# Side-chain swaps in a nanobody against an antibiotic biosynthesis monooxygenase

Our target is an antibiotic biosynthesis monooxygenase from Actinomycetes.

Target sequence: MYEEVTMTGDAAAPGSAHALINRLTTKPGQRGRVVEILIESGRRFDDNPACLLYLVTEAADDPDVIWVTDLWTSRQEHQTALADPALRPYIEQAMPLLVGMPEQIPVRPVGGKTPLAGM

Starting nanobody, numbered sequentially: QVQLQESGGGLVQAGGSLRLSCAASGSILSSDIMGWYRQAPGKEREFVAAISTDGSTNYADSVKGRFTISRDNAKNTVYLQMNSLKPEDTAVYYCAVLRLEEGLKPYWGQGTQVTVSS

The two are predicted to dock like this:
């Protein structure tokens, strides 16, 4: 009942963690604007301990593509955070600037240098 | 789970009007955004219009003033009234639901063809 099990097992255990990689394709010339919207909307997560990573990146090989990588302590906490009505205006501002709906790629955290405990 | 069925497409002369409908079955959540995208042959799918449950709307610049989106929450149906149609509006029109609760998971209808002849 010692040490490692007591302290590390209650943090964001890898088996319950929720990760996503989202690919957004913007209209030409609009990537910078969409990045601004994503960063501003993501400030809703700044004080949420369930959000372990919200990383907005621009694709190096395609000027119209954004990749957003999310890591959450659980699927439920991610769903709760995204249901916040305060996000809706940001999504509505971004939609006309995109070439389609975001592509969501669910992924399973396995390991590496990561904010997840025990990995 | 959302299933979407579009109707109302067809052939119309330039300057004419069409009204598209999209009936949603299954659960529609208060956080869902419903809307329309279109895809012309050889082009990328593009945004047309969206409406939230509180009635706020957003339109692509190319359709503002000509198209009107509305929704009937009792019927779980979204409509696109398309007036002053141009040949450039020729496309397959897709109904879409963006479900925030599922991490922005998109749901698509199968599409309805709109053809505007000159």
């Amino acid at each position: 009942m010692y040490e490692e099990v007591t302290m590390t097992g209650d943090a964001a255990a890898p088996g319950s963690a929720h990760a996503l990689i989202n690919r957004l394709t913007t209209k030409p010339g609009q990537r910078g604007r969409v990045v601004e919207i994503l960063i501003e909307s993501g400030r809703r997560f700044d004080d949420n301990p369930a959000c372990l990573l919200y990383l907005v990146t621009e694709a190096a090989d395609d000027p119209d593509v954004i990749w957003v990588t999310d890591l959450w302590t659980s699927r439920q906490e991610h769903q709760t955070a995204l249901a916040d009505p305060a996000l809706r205006p940001y999504i509505e501002q971004a939609m006309p600037l995109l070439v389609g709906m975001p592509e969501q790629i669910p992924v399973r955290p396995v390991g590496g240098k990561t904010p997840l405990a025990g990995m | 789970q959302v299933q979407l069925q579009e109707s109302g497409g067809g052939l119309v002369q330039a300057g004419g009007s069409l009204r598209l409908s999209c009936a949603a079955s299954g659960s529609i959540l208060s956080s869902d955004i419903m809307g329309w995208y279109r895809q012309a042959p050889g082009k990328e799918r593009e945004f047309v219009a969206a409406i939230s449950t509180d009635g706020s709307t957003n339109y692509a610049d190319s359709v503002k003033g000509r198209f009107t989106i509305s929704r009937d929450n009792a019927k779980n149906t979204v409509y696109l009234q398309m007036n002053s149609l141009k040949p450039e509006d020729t496309a397959v029109y897709y109904c879409a639901v963006l479900r925030l609760e599922e991490g922005l998971k998109p749901y698509w209808g199968q599409g309805t063809q709109v053809t505007v002849s000159s």

Every structure and binding effect here is a computed prediction, not a measurement.

## S52Y and A96I

We begin with binder S52, in CDR2, which hydrogen-bonds to target E92, and A96, in CDR3, which grazes target M101. Here's my read on S52Y with A96I: a large predicted gain in affinity.

Y52 lies against target R88, E92 and M95, I96 rests on target M101, and binder D54 gains a salt bridge to target R88. Both larger side chains plausibly fill empty space, though we can't divide the credit. This becomes the working design.

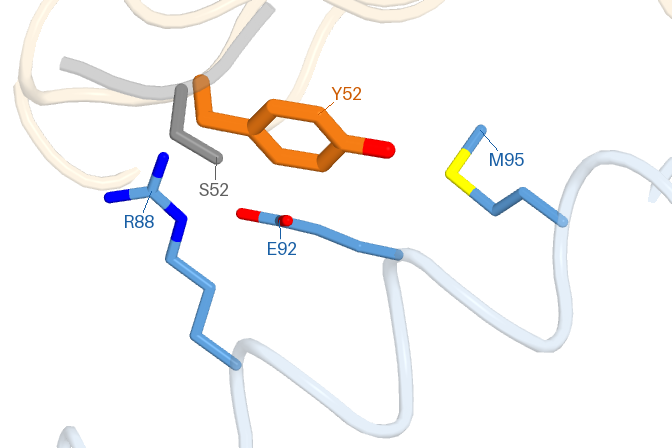
S52Y beside target R88, E92 and M95, with the old side chain gray, the new one orange and target residues blue. In every panel, a dashed line is a polar contact in that particular model; the text counts only contacts that most of the models share.

## S56E, I96L and E101Y

Binder S56 hydrogen-bonds to target R88, while I96 and E101 touch target M101 and Q79, respectively. Once these swaps are adopted, the binder is predicted to bind far more loosely.

No reliable binding arrangement emerges, so contacts can't tell us why. We keep the working design.

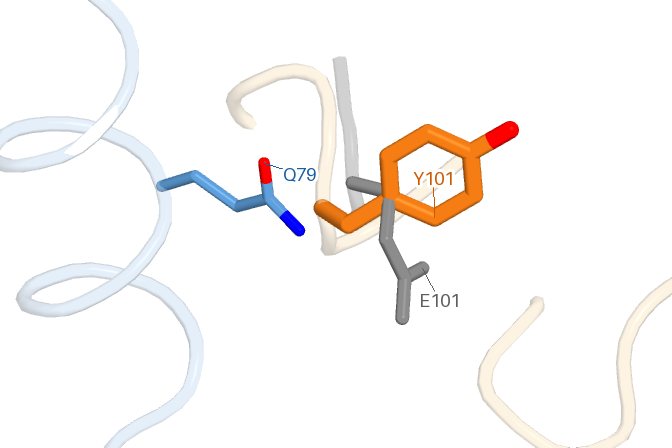
E101Y near target Q79, with the variant laid onto the earlier design's pose.

## G103L and K105A

In CDR3, G103 makes a backbone hydrogen bond to target Q104, which binder K105 only brushes. This variant comes out as strongly affinity-lowering in the prediction.

L103 reaches target L82 and I91, but the backbone bond goes, and binder L104 loses target I91. Leucine may be displacing its own neighbor.

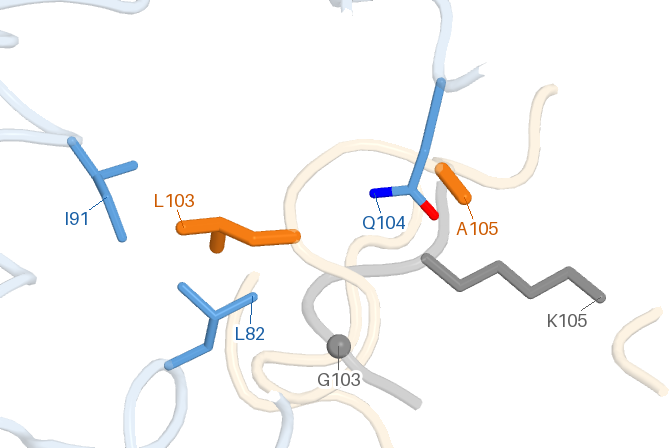
G103L and K105A near target L82, I91 and Q104, with the old binder laid onto the new pose.

## N58A and Y107F

Binder N58 hydrogen-bonds to the backbone of target E92; Y107 has no lasting partner. My read on this pair: an expected loss in affinity.

Neither replacement holds a target contact. Alanine has no amide to offer, so the missing hydrogen bond is the likelier cause.

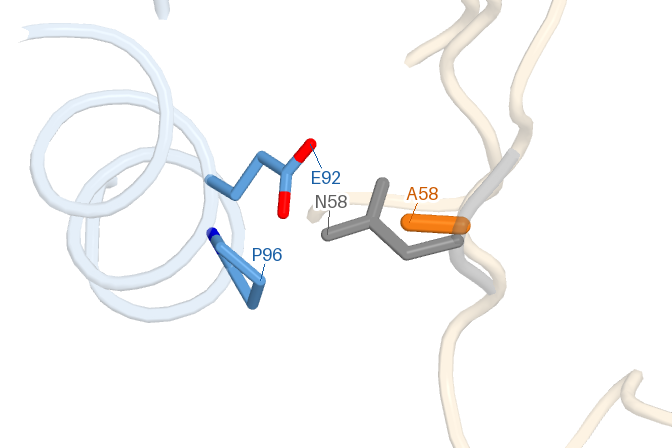
N58A near target E92 and P96.

## Y52N and S56W

Back in CDR2, Y52 covers target R88, E92 and M95, and S56 bonds to target R88. With both swaps in place, we expect much looser binding.

N52 loses touch with the target, W56 finds target P96, and the binder shifts, breaking its Y37 hydrogen bond to the backbone of target M95. Removing one ring and adding another nearby seems to unseat it.

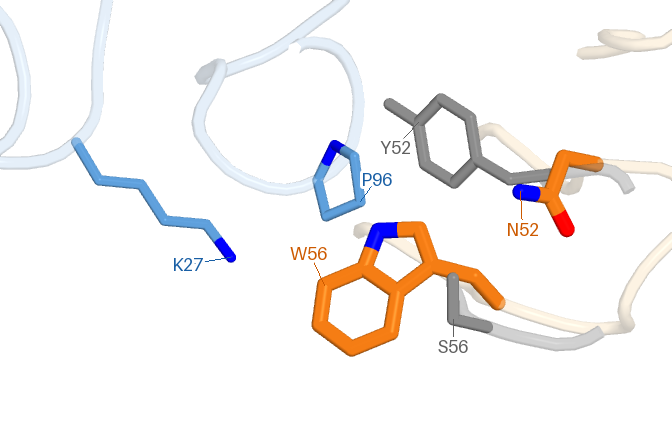
Y52N and S56W with target K27 and P96, the old binder laid onto the new pose.

## L98Y and Y107M

Binder L98 sits against target M95, and Y107 has no steady contact. The prediction marks this variant as sharply affinity-lowering.

Y98 touches target M95 and M101, and M107 finds no partner, but the binder adopts a different pose. Perhaps the ring is too bulky for the original fit.

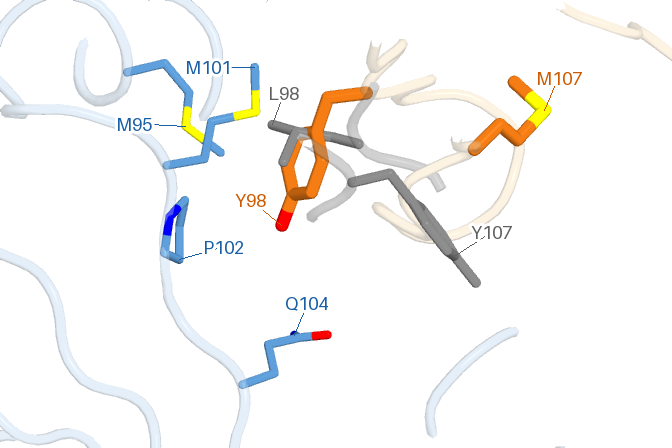
L98Y and Y107M with target M95, M101, P102 and Q104.

## Y52W and L104I

Binder Y52 spans target R88, E92 and M95, while L104 leans on target I91. Here's my read: this variant is predicted to bind more weakly.

W52 keeps target R88 and E92 but trades M95 for I91. Binder I104 leaves target I91 and only skims M101, P102 and Q104. Both swaps preserve chemical character, so shape may be the problem.

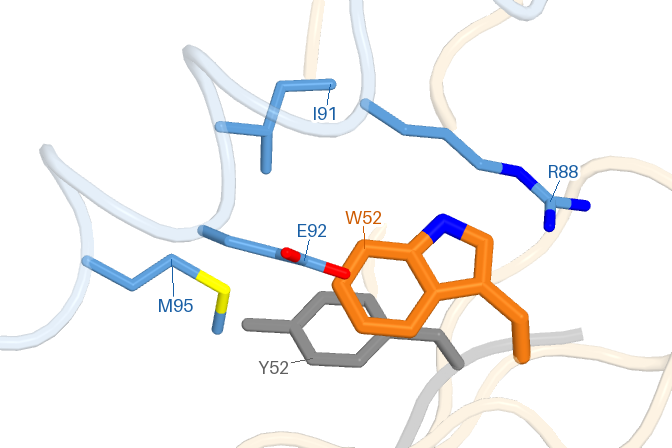
Y52W among target R88, I91, E92 and M95.

## I33F, P106V and Y107L

In CDR1, I33 touches target I91 and M95. Binder P106 rests on target M101, and Y107 has no regular partner. Once this variant is adopted, predicted binding is far looser.

F33 meets target E92 and M95, while V106 and L107 stay unengaged. The pose shifts, and framework Y37 and F47 both lose target M95. The larger ring may pry the binder out of position.

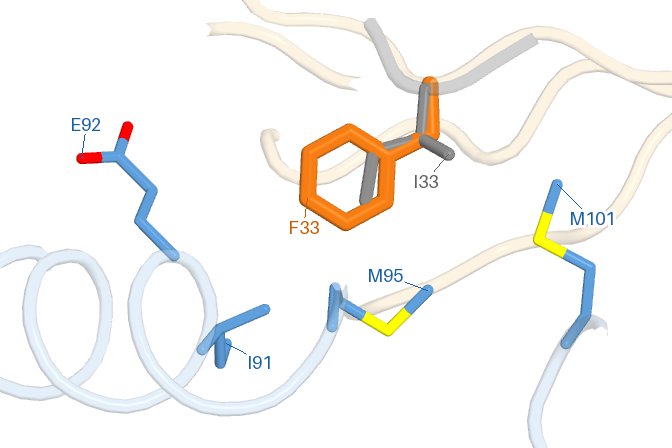
I33F with target I91, E92, M95 and M101, the old binder laid onto the new pose.

## S56Y and L100Y

Binder S56 bonds to target R88, and L100 nestles against target L82 and A83. This variant is computed to be strongly affinity-lowering.

Y56 goes to target P96, and Y100 moves to target R88 and I91. The pose shifts and binder Y37 loses its bond to target M95, just as with tryptophan at 56. That suggests large rings fit poorly there.

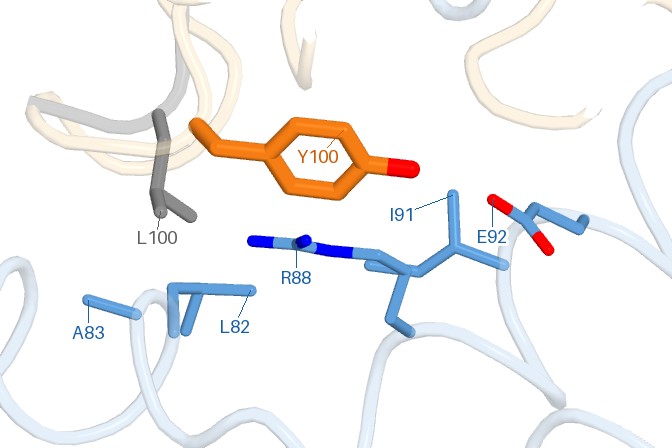
L100Y with target L82, A83, R88, I91 and E92.

## S30D and P106G

Binder S30 has no steady contact in the working design, and P106 lies on target M101. My read on these two: a predicted gain in affinity.

D30 remains unengaged and G106 only grazes target M101 and P102, but binder E102 gains a backbone hydrogen bond to target Q104. Glycine may free CDR3 to meet that strand, though D30 could also contribute. We carry both swaps forward.

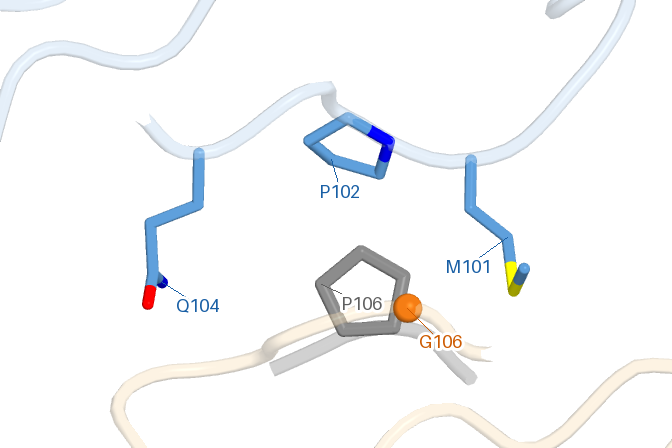
P106G near target M101, P102 and Q104.

## Y52M and G106P

Binder Y52 covers target R88, E92 and M95; G106 skims target M101 and P102. With these swaps adopted, the modelled binder holds on far more loosely.

M52 retains only target E92. Proline regains target M101, but the bond from binder E102 to target Q104 disappears. Reduced coverage and a stiffer loop may both cost us.

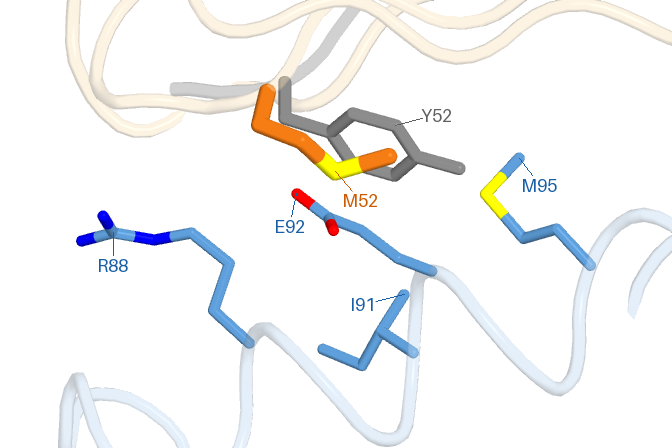
Y52M beside target R88, I91, E92 and M95.

## I96A, L98D and Y107L

Binder I96 and L98 both contact target M101, while Y107 has no settled partner. The prediction labels this variant severely affinity-lowering.

It has no dependable pose, so we're left with chemistry: alanine removes hydrophobic surface, and aspartate would put a charge against methionine.

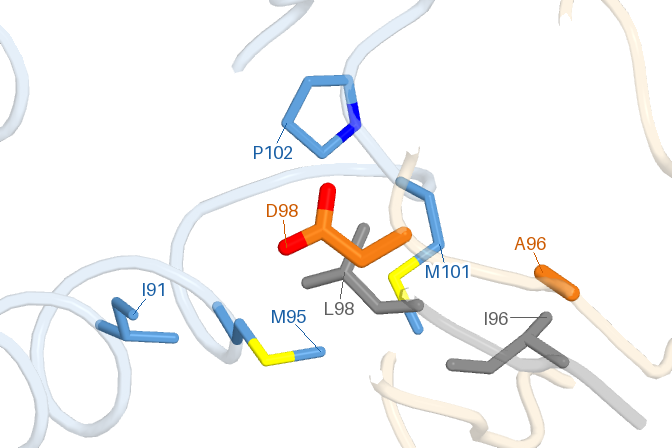
L98D and I96A with target I91, M95, M101 and P102.

## D54S and L98I

Binder D54 forms a salt bridge with target R88, and L98 touches target M101. Here's my read: a large expected loss in affinity.

S54 still hydrogen-bonds to target R88, and I98 touches target M95 and M101. However, binder E101 and E102 lose their backbone bonds to target Q79 and Q104, respectively. Isoleucine's branching near the backbone may reshape CDR3.

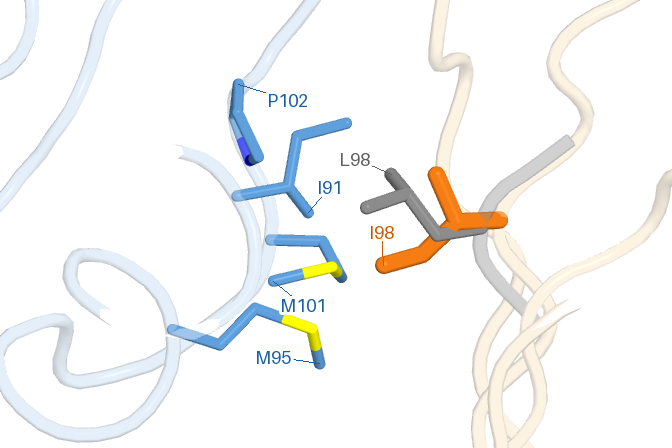
L98I among target I91, M95, M101 and P102.

## I33L, G103L and K105Y

Binder I33 touches target I91 and M95. G103 bonds through its backbone to target Q104, which binder K105 brushes. Once all these go in, binding is expected to be much weaker.

L33 keeps only target M95, L103 meets target H18, and Y105 adds little. Binder residues 102 and 103 both lose their backbone bonds to target Q104, so leucine again seems to disturb this loop.

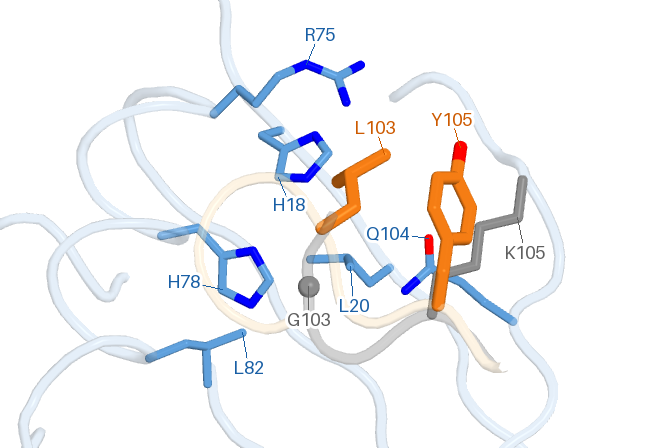
G103L and K105Y with target H18, R75, H78, L82 and Q104.

## L29S, D54S and G103N

Binder L29 has no lasting contact, D54 pairs with target R88, and G103 bonds to target Q104. This variant is computed to be affinity-enhancing.

N103 keeps that backbone bond, hydrogen-bonds to target R75 and H78, and rests against Q79. Neither new serine holds a contact, but binder T53 now bonds to target R88. Asparagine's small amide seems suited to this polar site, apparently outweighing the lost salt bridge and binder I33's lost contacts. All three swaps enter the working design.

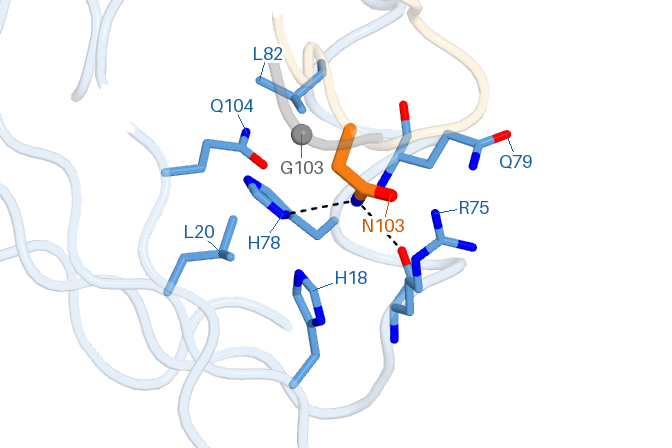
G103N with target H18, R75, H78, Q79, L82 and Q104.

## N103L and G106K

Binder N103 bonds to target R75, H78 and Q104, and G106 grazes target M101. My read on this variant: a predicted loss in affinity.

L103 occupies the same site and keeps the backbone bond, but its side chain can't hydrogen-bond. K106 bonds to the backbone of target P102, and the pose shifts, pulling binder Y37 off target M95, V99 and G100. Either swap could be responsible.

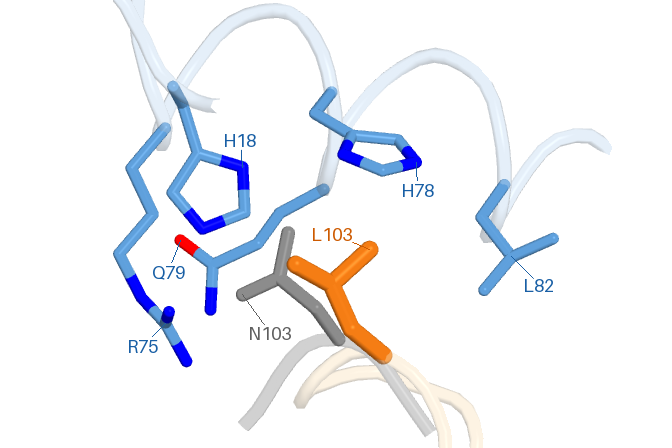
N103L with target H18, R75, H78, Q79 and L82.

## Y52D and T53L

Binder Y52 now lies across target I91, E92 and M95, and T53 bonds to target R88. With this pair adopted, predicted binding is far looser.

D52 makes a salt bridge with target R88 but sits near the similarly charged E92, and L53 makes no steady contact. The bridge probably can't repay that repulsion, the lost ring and the lost hydrogen bond.

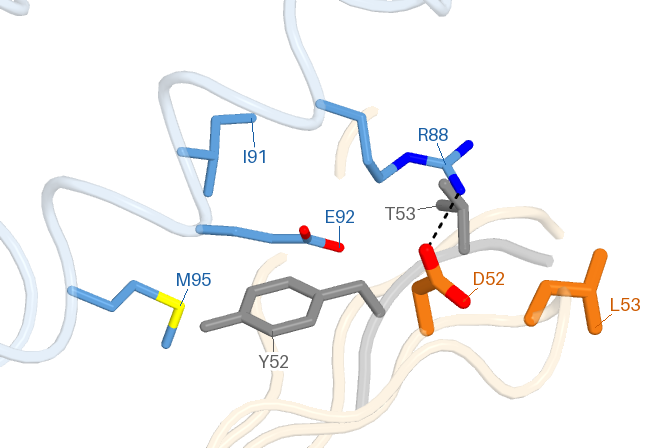
Y52D and T53L near target R88, I91, E92 and M95.

## Y52R and S56D

Again we start from binder Y52 on target I91, E92 and M95, with S56 hydrogen-bonded to target E92. The prediction classes this variant as strongly affinity-lowering.

R52 pairs with target E92 but approaches the positive R88, while D56 brings negative charge close to target E92. With opposite target charges side by side, either charge at 52 seems to buy repulsion along with attraction.

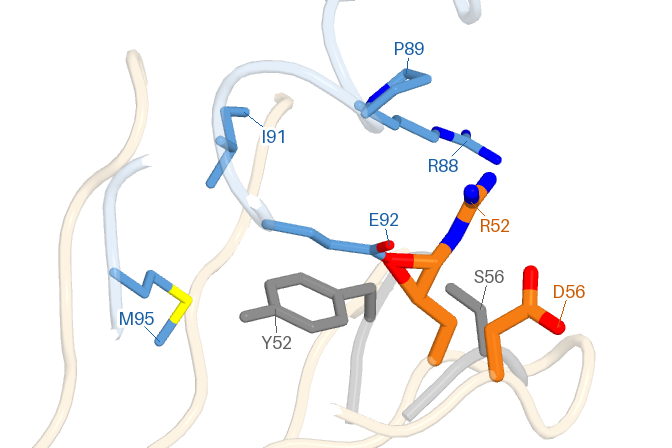
Y52R and S56D near target R88, P89, I91, E92 and M95.

## Y52S and N103G

Binder Y52 covers target I91, E92 and M95, and N103 engages target R75, H78, Q79 and Q104. Here's my read on restoring the starting residues: a large predicted loss in affinity.

S52 scarcely reaches target E92, and G103 retains only the backbone bond to target Q104. Both side chains likely matter, though this variant doesn't separate them.

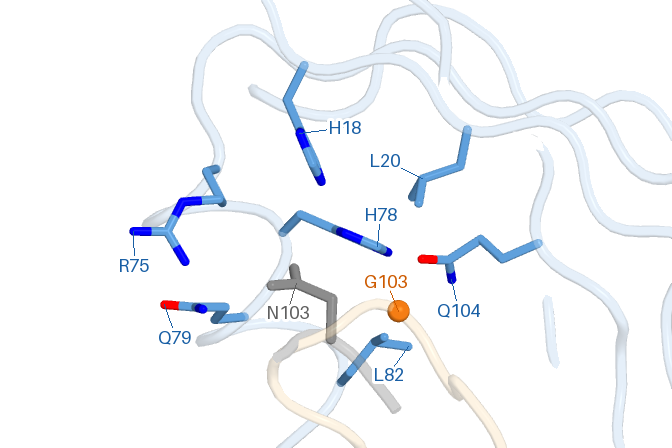
N103G with target H18, R75, H78, Q79, L82 and Q104.

## What this target wants

Our best design carries L29S, S30D, S52Y, D54S, A96I, G103N and P106G. It has a confidently modelled interface and is predicted to bind far better than the start.

Final sequence: QVQLQESGGGLVQAGGSLRLSCAASGSISDSDIMGWYRQAPGKEREFVAAIYTSGSTNYADSVKGRFTISRDNAKNTVYLQMNSLKPEDTAVYYCIVLRLEENLKGYWGQGTQVTVSS

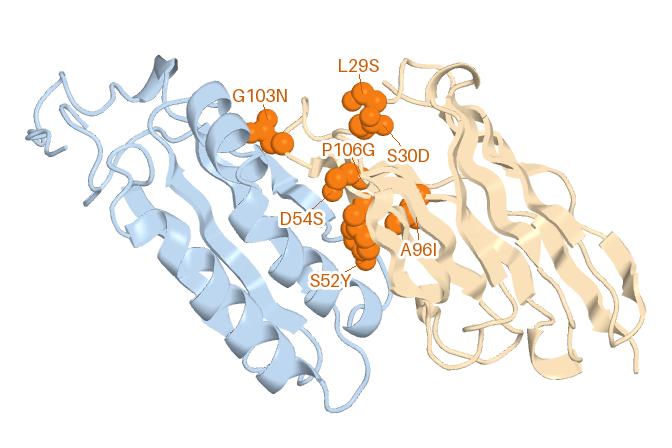
The final complex, with the target pale blue, the binder pale orange and side chains that differ from the start as orange spheres.

Since the swaps always come in groups, preferences at single positions are inferences. The predictions favor hydrophobic cover for the target's stretch from M95 to M101, supplied by binder I96 and L98 and framework Y37, F47 and W108. Binder Y37 and R45 also hydrogen-bond to that stretch's backbone, and leucines at 100 and 104 cover target L82.

Around target R88 and E92, they favor tyrosine at binder 52, supported by neutral hydrogen-bonding residues: T53, S56 and N58. In CDR3, they favor asparagine at 103 facing target R75 and H78, a backbone bond from there to target Q104, and flexible glycine at 106.

They disfavor charge at binder 52, 56 or 98, large rings at 33, 56, 98 or 100, and leucine at 103. Be wary, too, of a new contact that comes with a shifted pose: here, that trade consistently accompanies weaker predicted binding.